Q: What is the target, and where does the binder sit?

A: It is NsrR, a helix-turn-helix transcriptional regulator from Bacilli. The site is a mostly helical surface that mixes nonpolar and charged side chains. All structures and binding effects here are model predictions, and experiments might show otherwise.

Q: The target sequence is MNLKKYTDYALRVLIFTGLKSKQELATIKQISDVYNISQEHLKKVVHELSKRELIVSVRGRNGGIKLAKPANEINVGILIRQLENDFIMLECFDKGTNHCVISPGCTLKHVINKALVAFFKVLEAYTLDDLIKNEEELQKLMGITIQKGE

The starting binder, a nanobody, is QVQLVESGGGLVQAGGSLRLSCAASGRGIILLISGWFRQAPGKEREFVAAIKRESGSTYYADSVKGRFTISRDNAKNTVYLQMNSLKPEDTAVYYCAATTLLFDDVRGDFLYAYWGQGTQVTVSS

Computed backbone of the complex, before any changes:
Amino acid sequence: MNLKKYTDYALRVLIFTGLKSKQELATIKQISDVYNISQEHLKKVVHELSKRELIVSVRGRNGGIKLAKPANEINVGILIRQLENDFIMLECFDKGTNHCVISPGCTLKHVINKALVAFFKVLEAYTLDDLIKNEEELQKLMGITIQKGE
Amino acid sequence: QVQLVESGGGLVQAGGSLRLSCAASGRGIILLISGWFRQAPGKEREFVAAIKRESGSTYYADSVKGRFTISRDNAKNTVYLQMNSLKPEDTAVYYCAATTLLFDDVRGDFLYAYWGQGTQVTVSS
């Protein structure tokens, strides 16, 4: 199972921005350099995250981006589901392409739905804050400048 | 860390009414399907009713159609089950259940990730 490239980029933007927001604004150039992702792709991702009210852009010479809400209010499971747009494991679950003639009591459908519920329940136990709580180690790995130790 | 808390259960005479409430809490979580299940002693848990958040569509087990009404107050994050014309066979522990996923079929208990602890409803003859 692979997340869409867009979902992967969105998560990276949010993690970097969340770490950076404790000290200063993040910039698209910084994120591009850390992850080796084109600024063109990141601009599209940042635009979409802004539309979802997850990121706020600050204009000006010292501008950048920051989280629009606290990291502990950004649920990982909800975020992934929204970015992946109706997580579908089997054709039988998609209304528009459902050609499965298996009855409503289909054992395969039952098992897959159960697995899907368990999958998102695990992810829903985490917030963005949980993903970034090892801040010092993550900042070193991402090359983020620590403004002050005190 | 979604919590569902039921209230409103109790003892009632046959033909009477009760209203169950299920209050939901949990930051950053939006419950897309909420419902009620019940379990009588010695029986399997069975579907009672469900409501979808976005469409407002409601679903009922055949045994309760016309007598029970499920509703939702989004401002209070609360789901209600109005139970009228109660019968002794309605005696059970009633559980509130919810999921963050949208399914066409709402009746399987395996579709629901979050569950309350249950509230007893007893209907005397």

How are residues numbered?

A: Sequentially along each chain, with no antibody numbering scheme. Edits are always in the binder.

Q: Round 1 is Phe103→Leu in CDR3, where the ring rests on target Asn113 and Val117. Does it weaken binding?

A: Yes, it is predicted to. No reliable pose emerges, so it is only an inference that this version of the loop needs the ring's contacts.

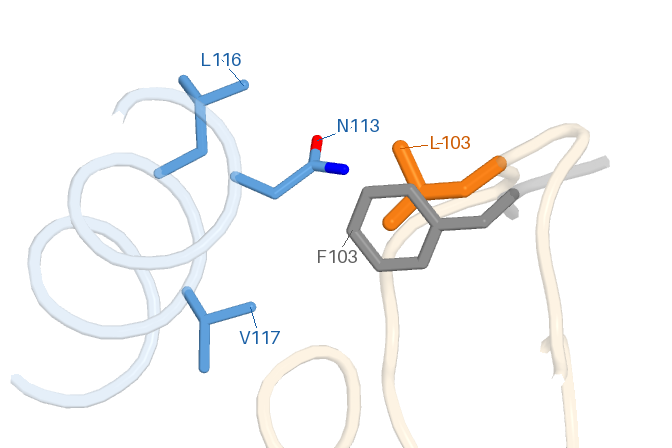
Phe103→Leu near target Asn113 and Val117, with the old side chain gray, the new one orange and target residues blue. Each close-up shows one of several predicted models, with close polar atoms joined by dashes; a bond that most other predictions lack is treated as absent in the text.

Q: Binder Leu101 nestles against target Leu116, Val117 and Phe120. How does Leu101→Asp alter the interaction?

A: The predicted interaction is diminished. The binder's placement becomes uncertain, but a charge probably fares poorly on that nonpolar patch, where it would shed water without gaining a partner.

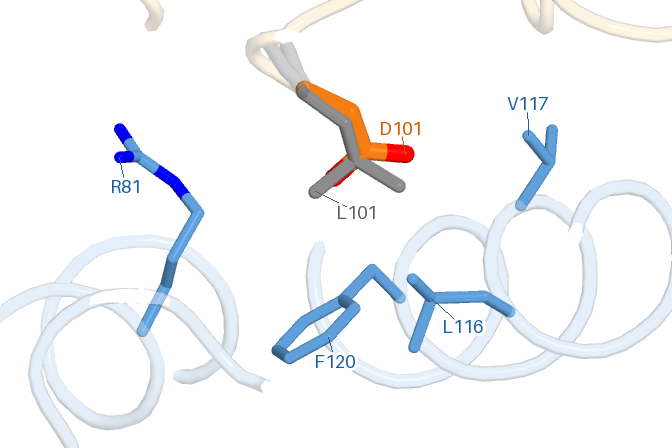
Leu101→Asp overlaid on the earlier pose, near target Leu116, Val117 and Phe120.

Q: Next come Ile29→Val and Phe110→Asp. Ile29, in CDR1, contacts target Ile78 and Glu124, while Phe110 meets target His110 and Asn113. True or false: this binds less well than the current lead.

A: False; it is expected to bind about as well, and the starting design stays. Val29 only grazes target Asn75 and Ile78. Asp110 hydrogen-bonds to target His110 and forms a salt bridge with Lys114, and binder Leu111 gains contact with both. A loss and a gain may cancel.

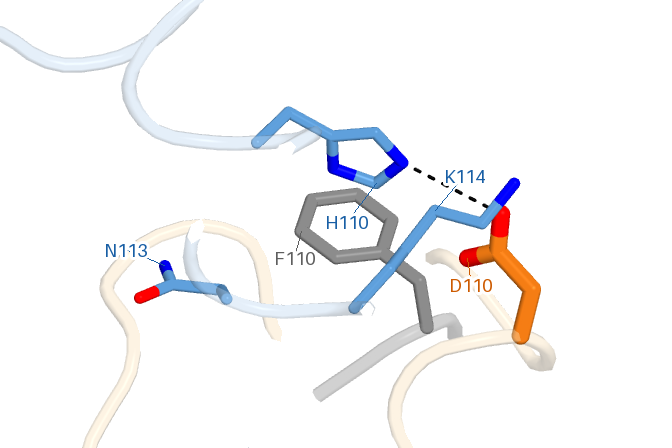
Phe110→Asp beside target His110, Asn113 and Lys114.

Q: Does Phe110→Asp alone, removing the same ring from target His110 and Asn113, weaken binding?

A: No, it strengthens predicted binding and gives a new lead. Asp110 again bonds to target His110 and Lys114, so an acid seems to suit this basic spot better than a ring. By comparison, shortening binder Ile29 probably costs useful packing.

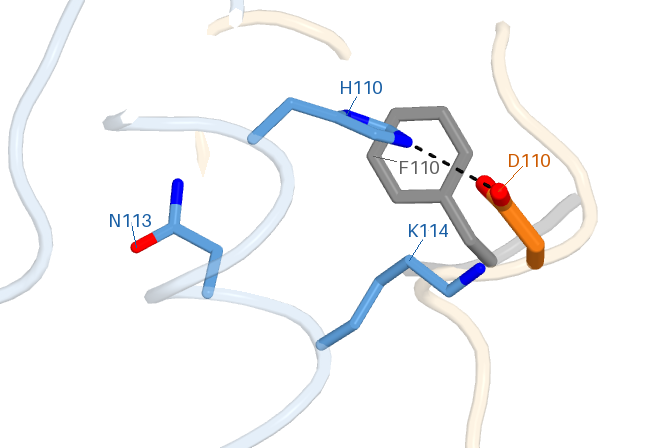
Phe110→Asp with target His110, Asn113 and Lys114.

Q: Round 5 pairs Phe103→Leu, at target Asn113 and Val117, with Asp105→Glu, where the aspartate has no steady partner. What happens to the interaction?

A: It is essentially unaltered in the model, so neither edit is kept. Leu103 retains only target Asn113. Glu105 hydrogen-bonds to target His110 and Asn113, and binder Asp104 gains a salt bridge to target Lys109, perhaps offsetting the lost packing.

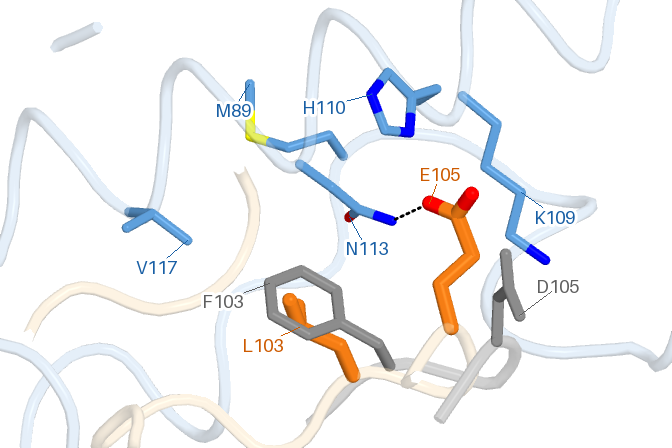
Phe103→Leu and Asp105→Glu near target Lys109, His110, Asn113 and Val117.

Q: Now the same Phe103→Leu comes with Leu102→Asp, at a position without lasting target contact. True or false: binding falls below the current lead's.

A: False; it is predicted to bind better, and both edits carry forward. Leu103 touches target Asn113, binder Asp104 again pairs with target Lys109, and Asp102 finds no steady partner. Round 5 has those contacts too, so they don't explain the gain.

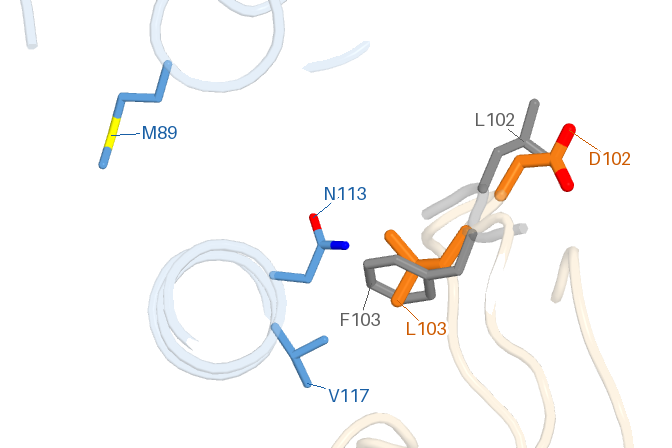
Leu102→Asp and Phe103→Leu near target Met89, Asn113 and Val117.

Q: Binder Gly28 brushes target Glu73, Asn75 and Ile78, while binder Leu111 lies against target His110, Asn113 and Lys114. Do Gly28→Arg and Leu111→Val weaken binding?

A: Yes, computed binding drops sharply. Both new side chains make only glancing contact, and binder Thr100 loses its packing against target Ile78 and its backbone hydrogen bond to Arg81. Valine may be too short, or replacing flexible glycine may shift CDR1.

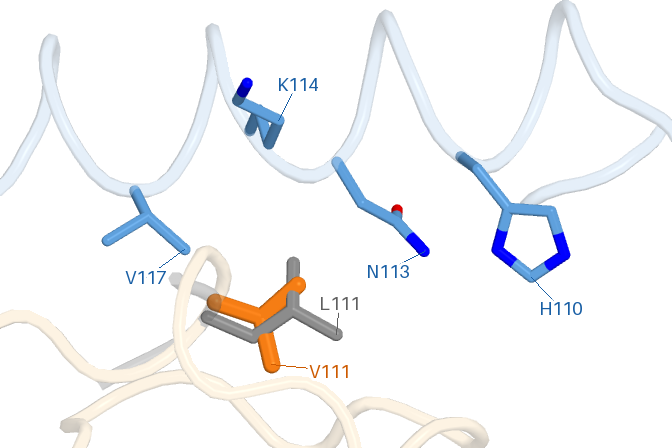
Leu111→Val beside target His110, Asn113, Lys114 and Val117.

Q: Binder Thr99 only just reaches target Val117. How does Thr99→Val change the interaction?

A: The modelled interaction is enhanced, and the edit joins the current lead. Val99 settles against target Val117, although binder Gln1 loses contact with target Ala125. Swapping a hydroxyl for a methyl keeps the shape and probably suits the nonpolar neighbor better.

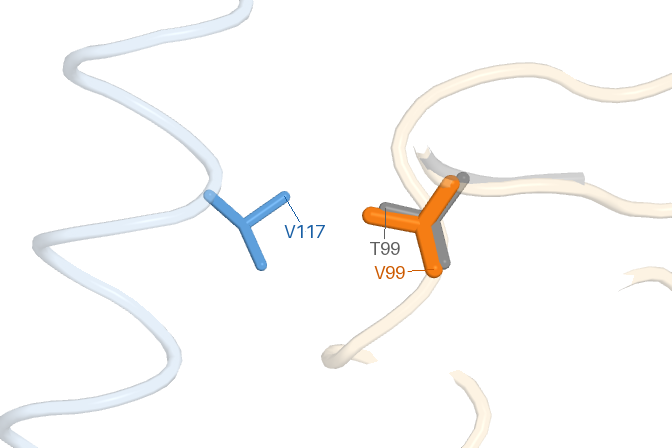
Thr99→Val next to target Val117.

Q: Round 9 brings Ile30→Thr and Arg107→Gly. Ile30 skims target Ile78, and Arg107 has no regular contact. True or false: the binder now holds less well.

A: False; predicted binding is about equal, and the current lead stands. Thr30 still skims target Ile78 and Gly107 stays unengaged, suggesting that neither position contributes much here.

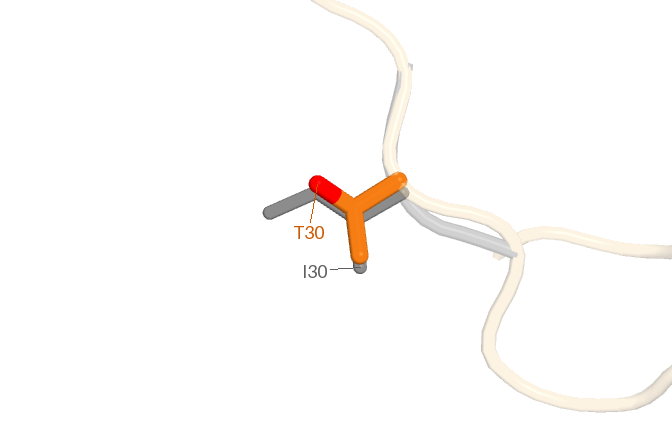
Ile30→Thr, with no target residue near enough to draw.

Q: Binder Asp104 pairs with target Lys109, while binder Asp105 and Tyr112 lightly touch target His110 and Val117, respectively. Do Asp104→Glu, Asp105→Asn and Tyr112→Leu weaken binding?

A: Yes, greatly, according to the prediction. There is no dependable pose to show why, and no single edit can be blamed.

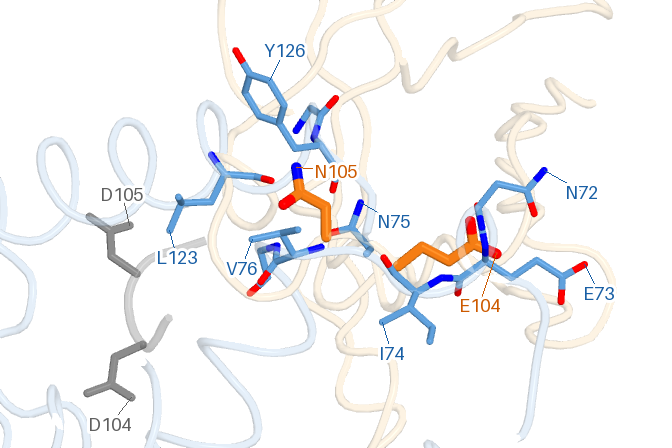
Asp104→Glu and Asp105→Asn overlaid on the earlier pose, with target Glu73, Asn75 and Tyr126 among the residues drawn.

Q: Binder Asp104 bonds to target Lys109, Asp110 to target His110 and Lys114, and Tyr114 to target Glu124 while leaning on Lys121. What do Asp104→His, Asp110→Leu and Tyr114→Trp do to the interaction?

A: The predicted interaction is greatly diminished. The new contacts cannot be trusted, but removing two acids that pair with lysines is a plausible cause. The bulkier tryptophan may also contribute.

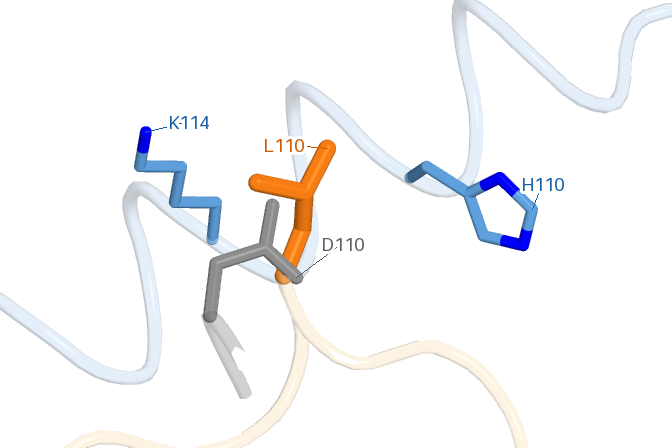
Asp110→Leu beside target His110 and Lys114.

Q: Round 12 combines Gly28→Arg, Val99→Pro and Leu103→Phe. Gly28 brushes the target around Asn75, Val99 meets target Val117, and Leu103 meets target Asn113. True or false: this binds less well than the current lead.

A: True, it is expected to bind far less well, and it has no clear pose. Proline may distort CDR3, or arginine may disturb CDR1. Gly28→Arg appears in two large losses, though never alone.

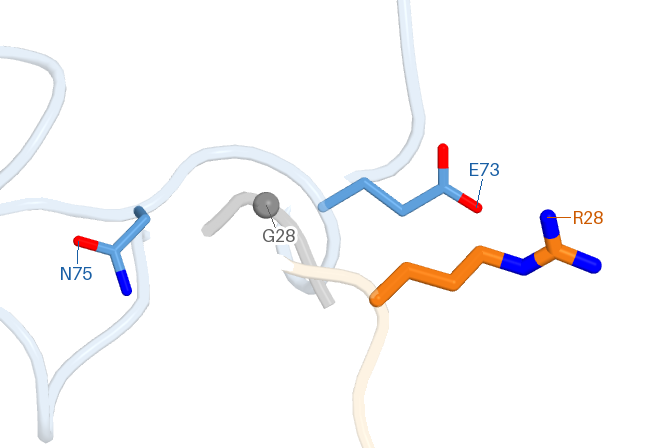
Gly28→Arg overlaid on the earlier pose, near target Glu73 and Asn75.

Q: Binder Arg27 rests on target Glu73, and binder Leu111 on target His110, Asn113 and Lys114. Do Arg27→Leu and Leu111→Asp weaken binding?

A: Yes, severely in the model, which cannot place the binder with confidence. Aspartate may be unable to replace leucine's packing despite the nearby lysine, and losing arginine's charge could also matter.

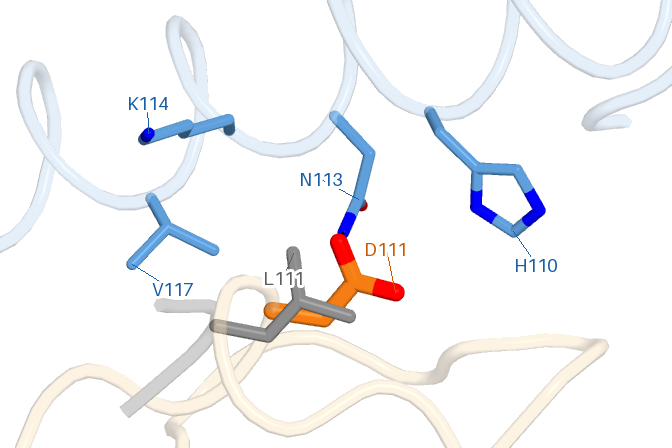
Leu111→Asp near target His110, Asn113, Lys114 and Val117.

Q: Binder Ile29 contacts target Asn75, Ile78 and Glu124. Binder Leu32 grazes target Arg81, and binder Leu101 sits against target Arg81, Leu116, Val117 and Phe120. How do Ile29→Pro, Leu32→Arg and Leu101→Pro affect the interaction?

A: The computed interaction is much diminished, with no convincing pose. The prolines may bend both loops while removing nonpolar contacts, and the new arginine could repel target Arg81.

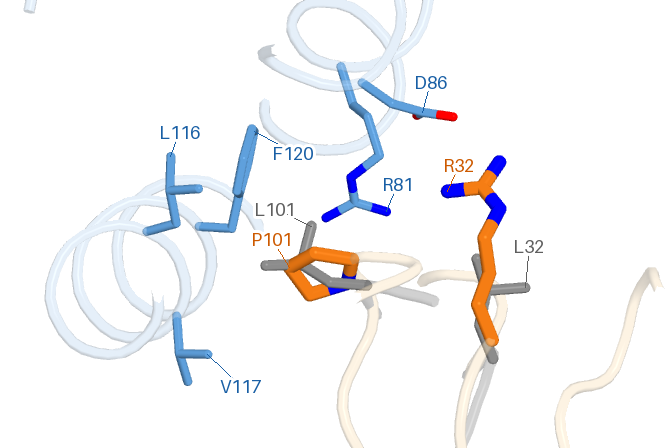
Leu101→Pro and Leu32→Arg near target Arg81, Leu116, Val117 and Phe120.

Q: Round 15 makes Arg53→Trp in CDR2, Asp105→Glu and Gly108→Tyr. Asp105 brushes target His110, and the other two lack steady contacts. True or false: binding suffers.

A: False; predicted binding improves, and all three edits are kept. Tyr108 lies against target His110, and binder Ile30 now presses on target Ile78. Trp53 and Glu105 have no lasting partners. The added ring contact may help, but no variant isolates it.

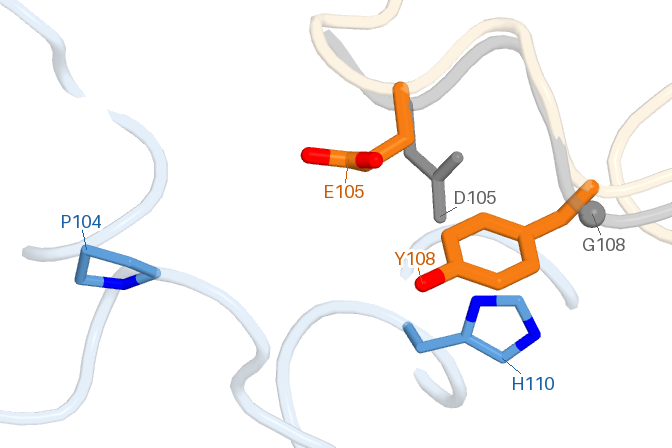
Asp105→Glu and Gly108→Tyr near target Pro104 and His110.

Q: Binder Arg27 now hydrogen-bonds with target Asn75 and Ala125, touches Thr127 and forms a salt bridge with Asp130. Binder Tyr114 engages target Lys121 and Glu124. Do Arg27→His and Tyr114→Asn weaken binding?

A: Yes, they are predicted to. His27 keeps the backbone bond to target Asn75 and bonds to Glu73, but loses the salt bridge. Asn114 hardly reaches target Glu124, and binder Ile29 slips off target Ile78. Both replacements may be too short.

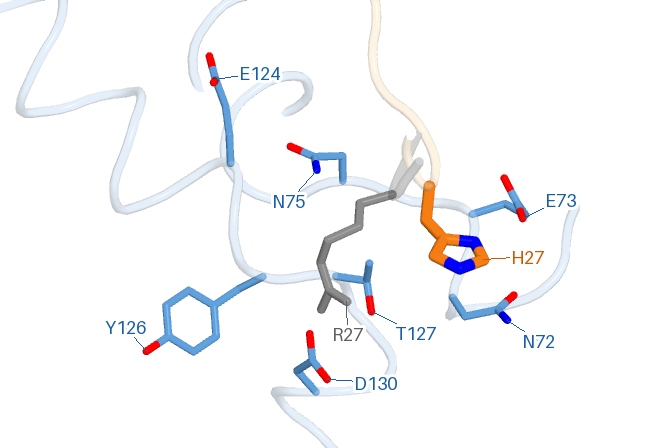
Arg27→His among target Glu73, Asn75, Thr127 and Asp130.

Q: Binder Arg27 has those same partners, Ile30 meets target Ile78, and Leu101 covers target Leu116, Val117 and Phe120. How do Arg27→Tyr, Ile30→Pro and Leu101→Tyr alter the interaction?

A: It is greatly diminished in the prediction. Tyr27 makes only faint contacts, and Tyr101 loses target Val117. Pro30 still meets target Ile78, but binder Thr100 no longer does. The lost arginine bonds and a poorly fitting ring may both contribute.

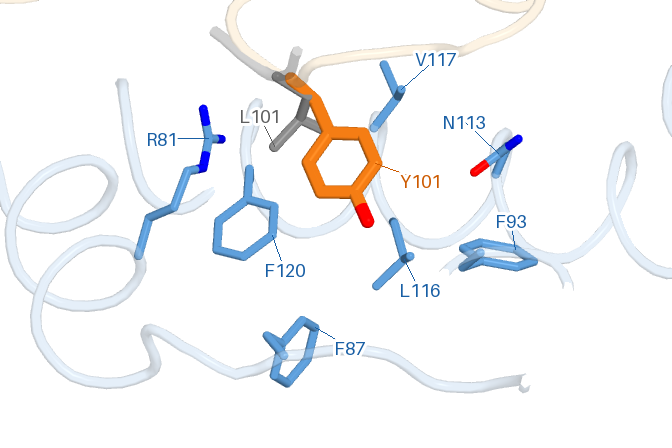
Leu101→Tyr near target Arg81, Leu116, Val117 and Phe120.

Q: Which design is best overall?

A: The lead from round 15, carrying Arg53→Trp, Thr99→Val, Leu102→Asp, Phe103→Leu, Asp105→Glu, Gly108→Tyr and Phe110→Asp. It is predicted to bind far better than the start, with moderate confidence in its interface.

Its sequence is QVQLVESGGGLVQAGGSLRLSCAASGRGIILLISGWFRQAPGKEREFVAAIKWESGSTYYADSVKGRFTISRDNAKNTVYLQMNSLKPEDTAVYYCAAVTLDLDEVRYDDLYAYWGQGTQVTVSS

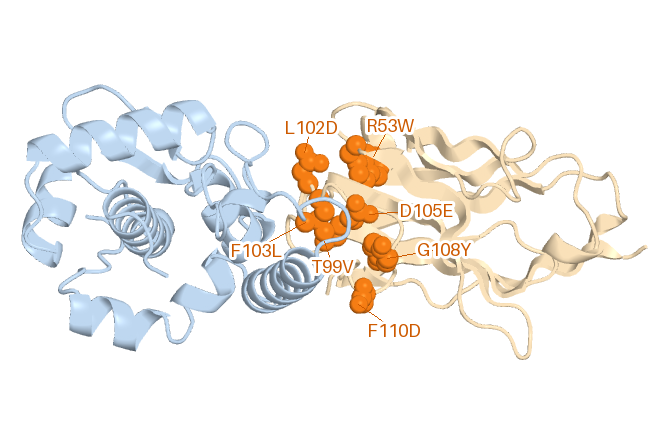
The final complex, with the target pale blue, the binder pale orange and changed side chains as orange spheres.

Q: What does this target want from a binder?

A: The predictions favor a nonpolar center, with binder Leu101 on target Leu116, Val117 and Phe120, Val99 on target Val117, and Ile29 on target Ile78. Binder Thr100 adds hydrogen bonds to target Arg81 and Glu124, while binder Leu111 packs along the target helix.

Around that center they favor matched charges, with binder Asp110 facing target Lys114, Asp104 facing target Lys109, and Arg27 facing target Asp130. Binder Tyr108 and Tyr114 add ring contacts at target His110 and Lys121. Of the gains, only Asp110 and Val99 rest on single edits.

They disfavor aspartate at binder position 101. Less certainly, since these edits come in groups, they also disfavor prolines in the contact loops, arginine at 28, and shorter side chains at 27, 29, 111 and 114.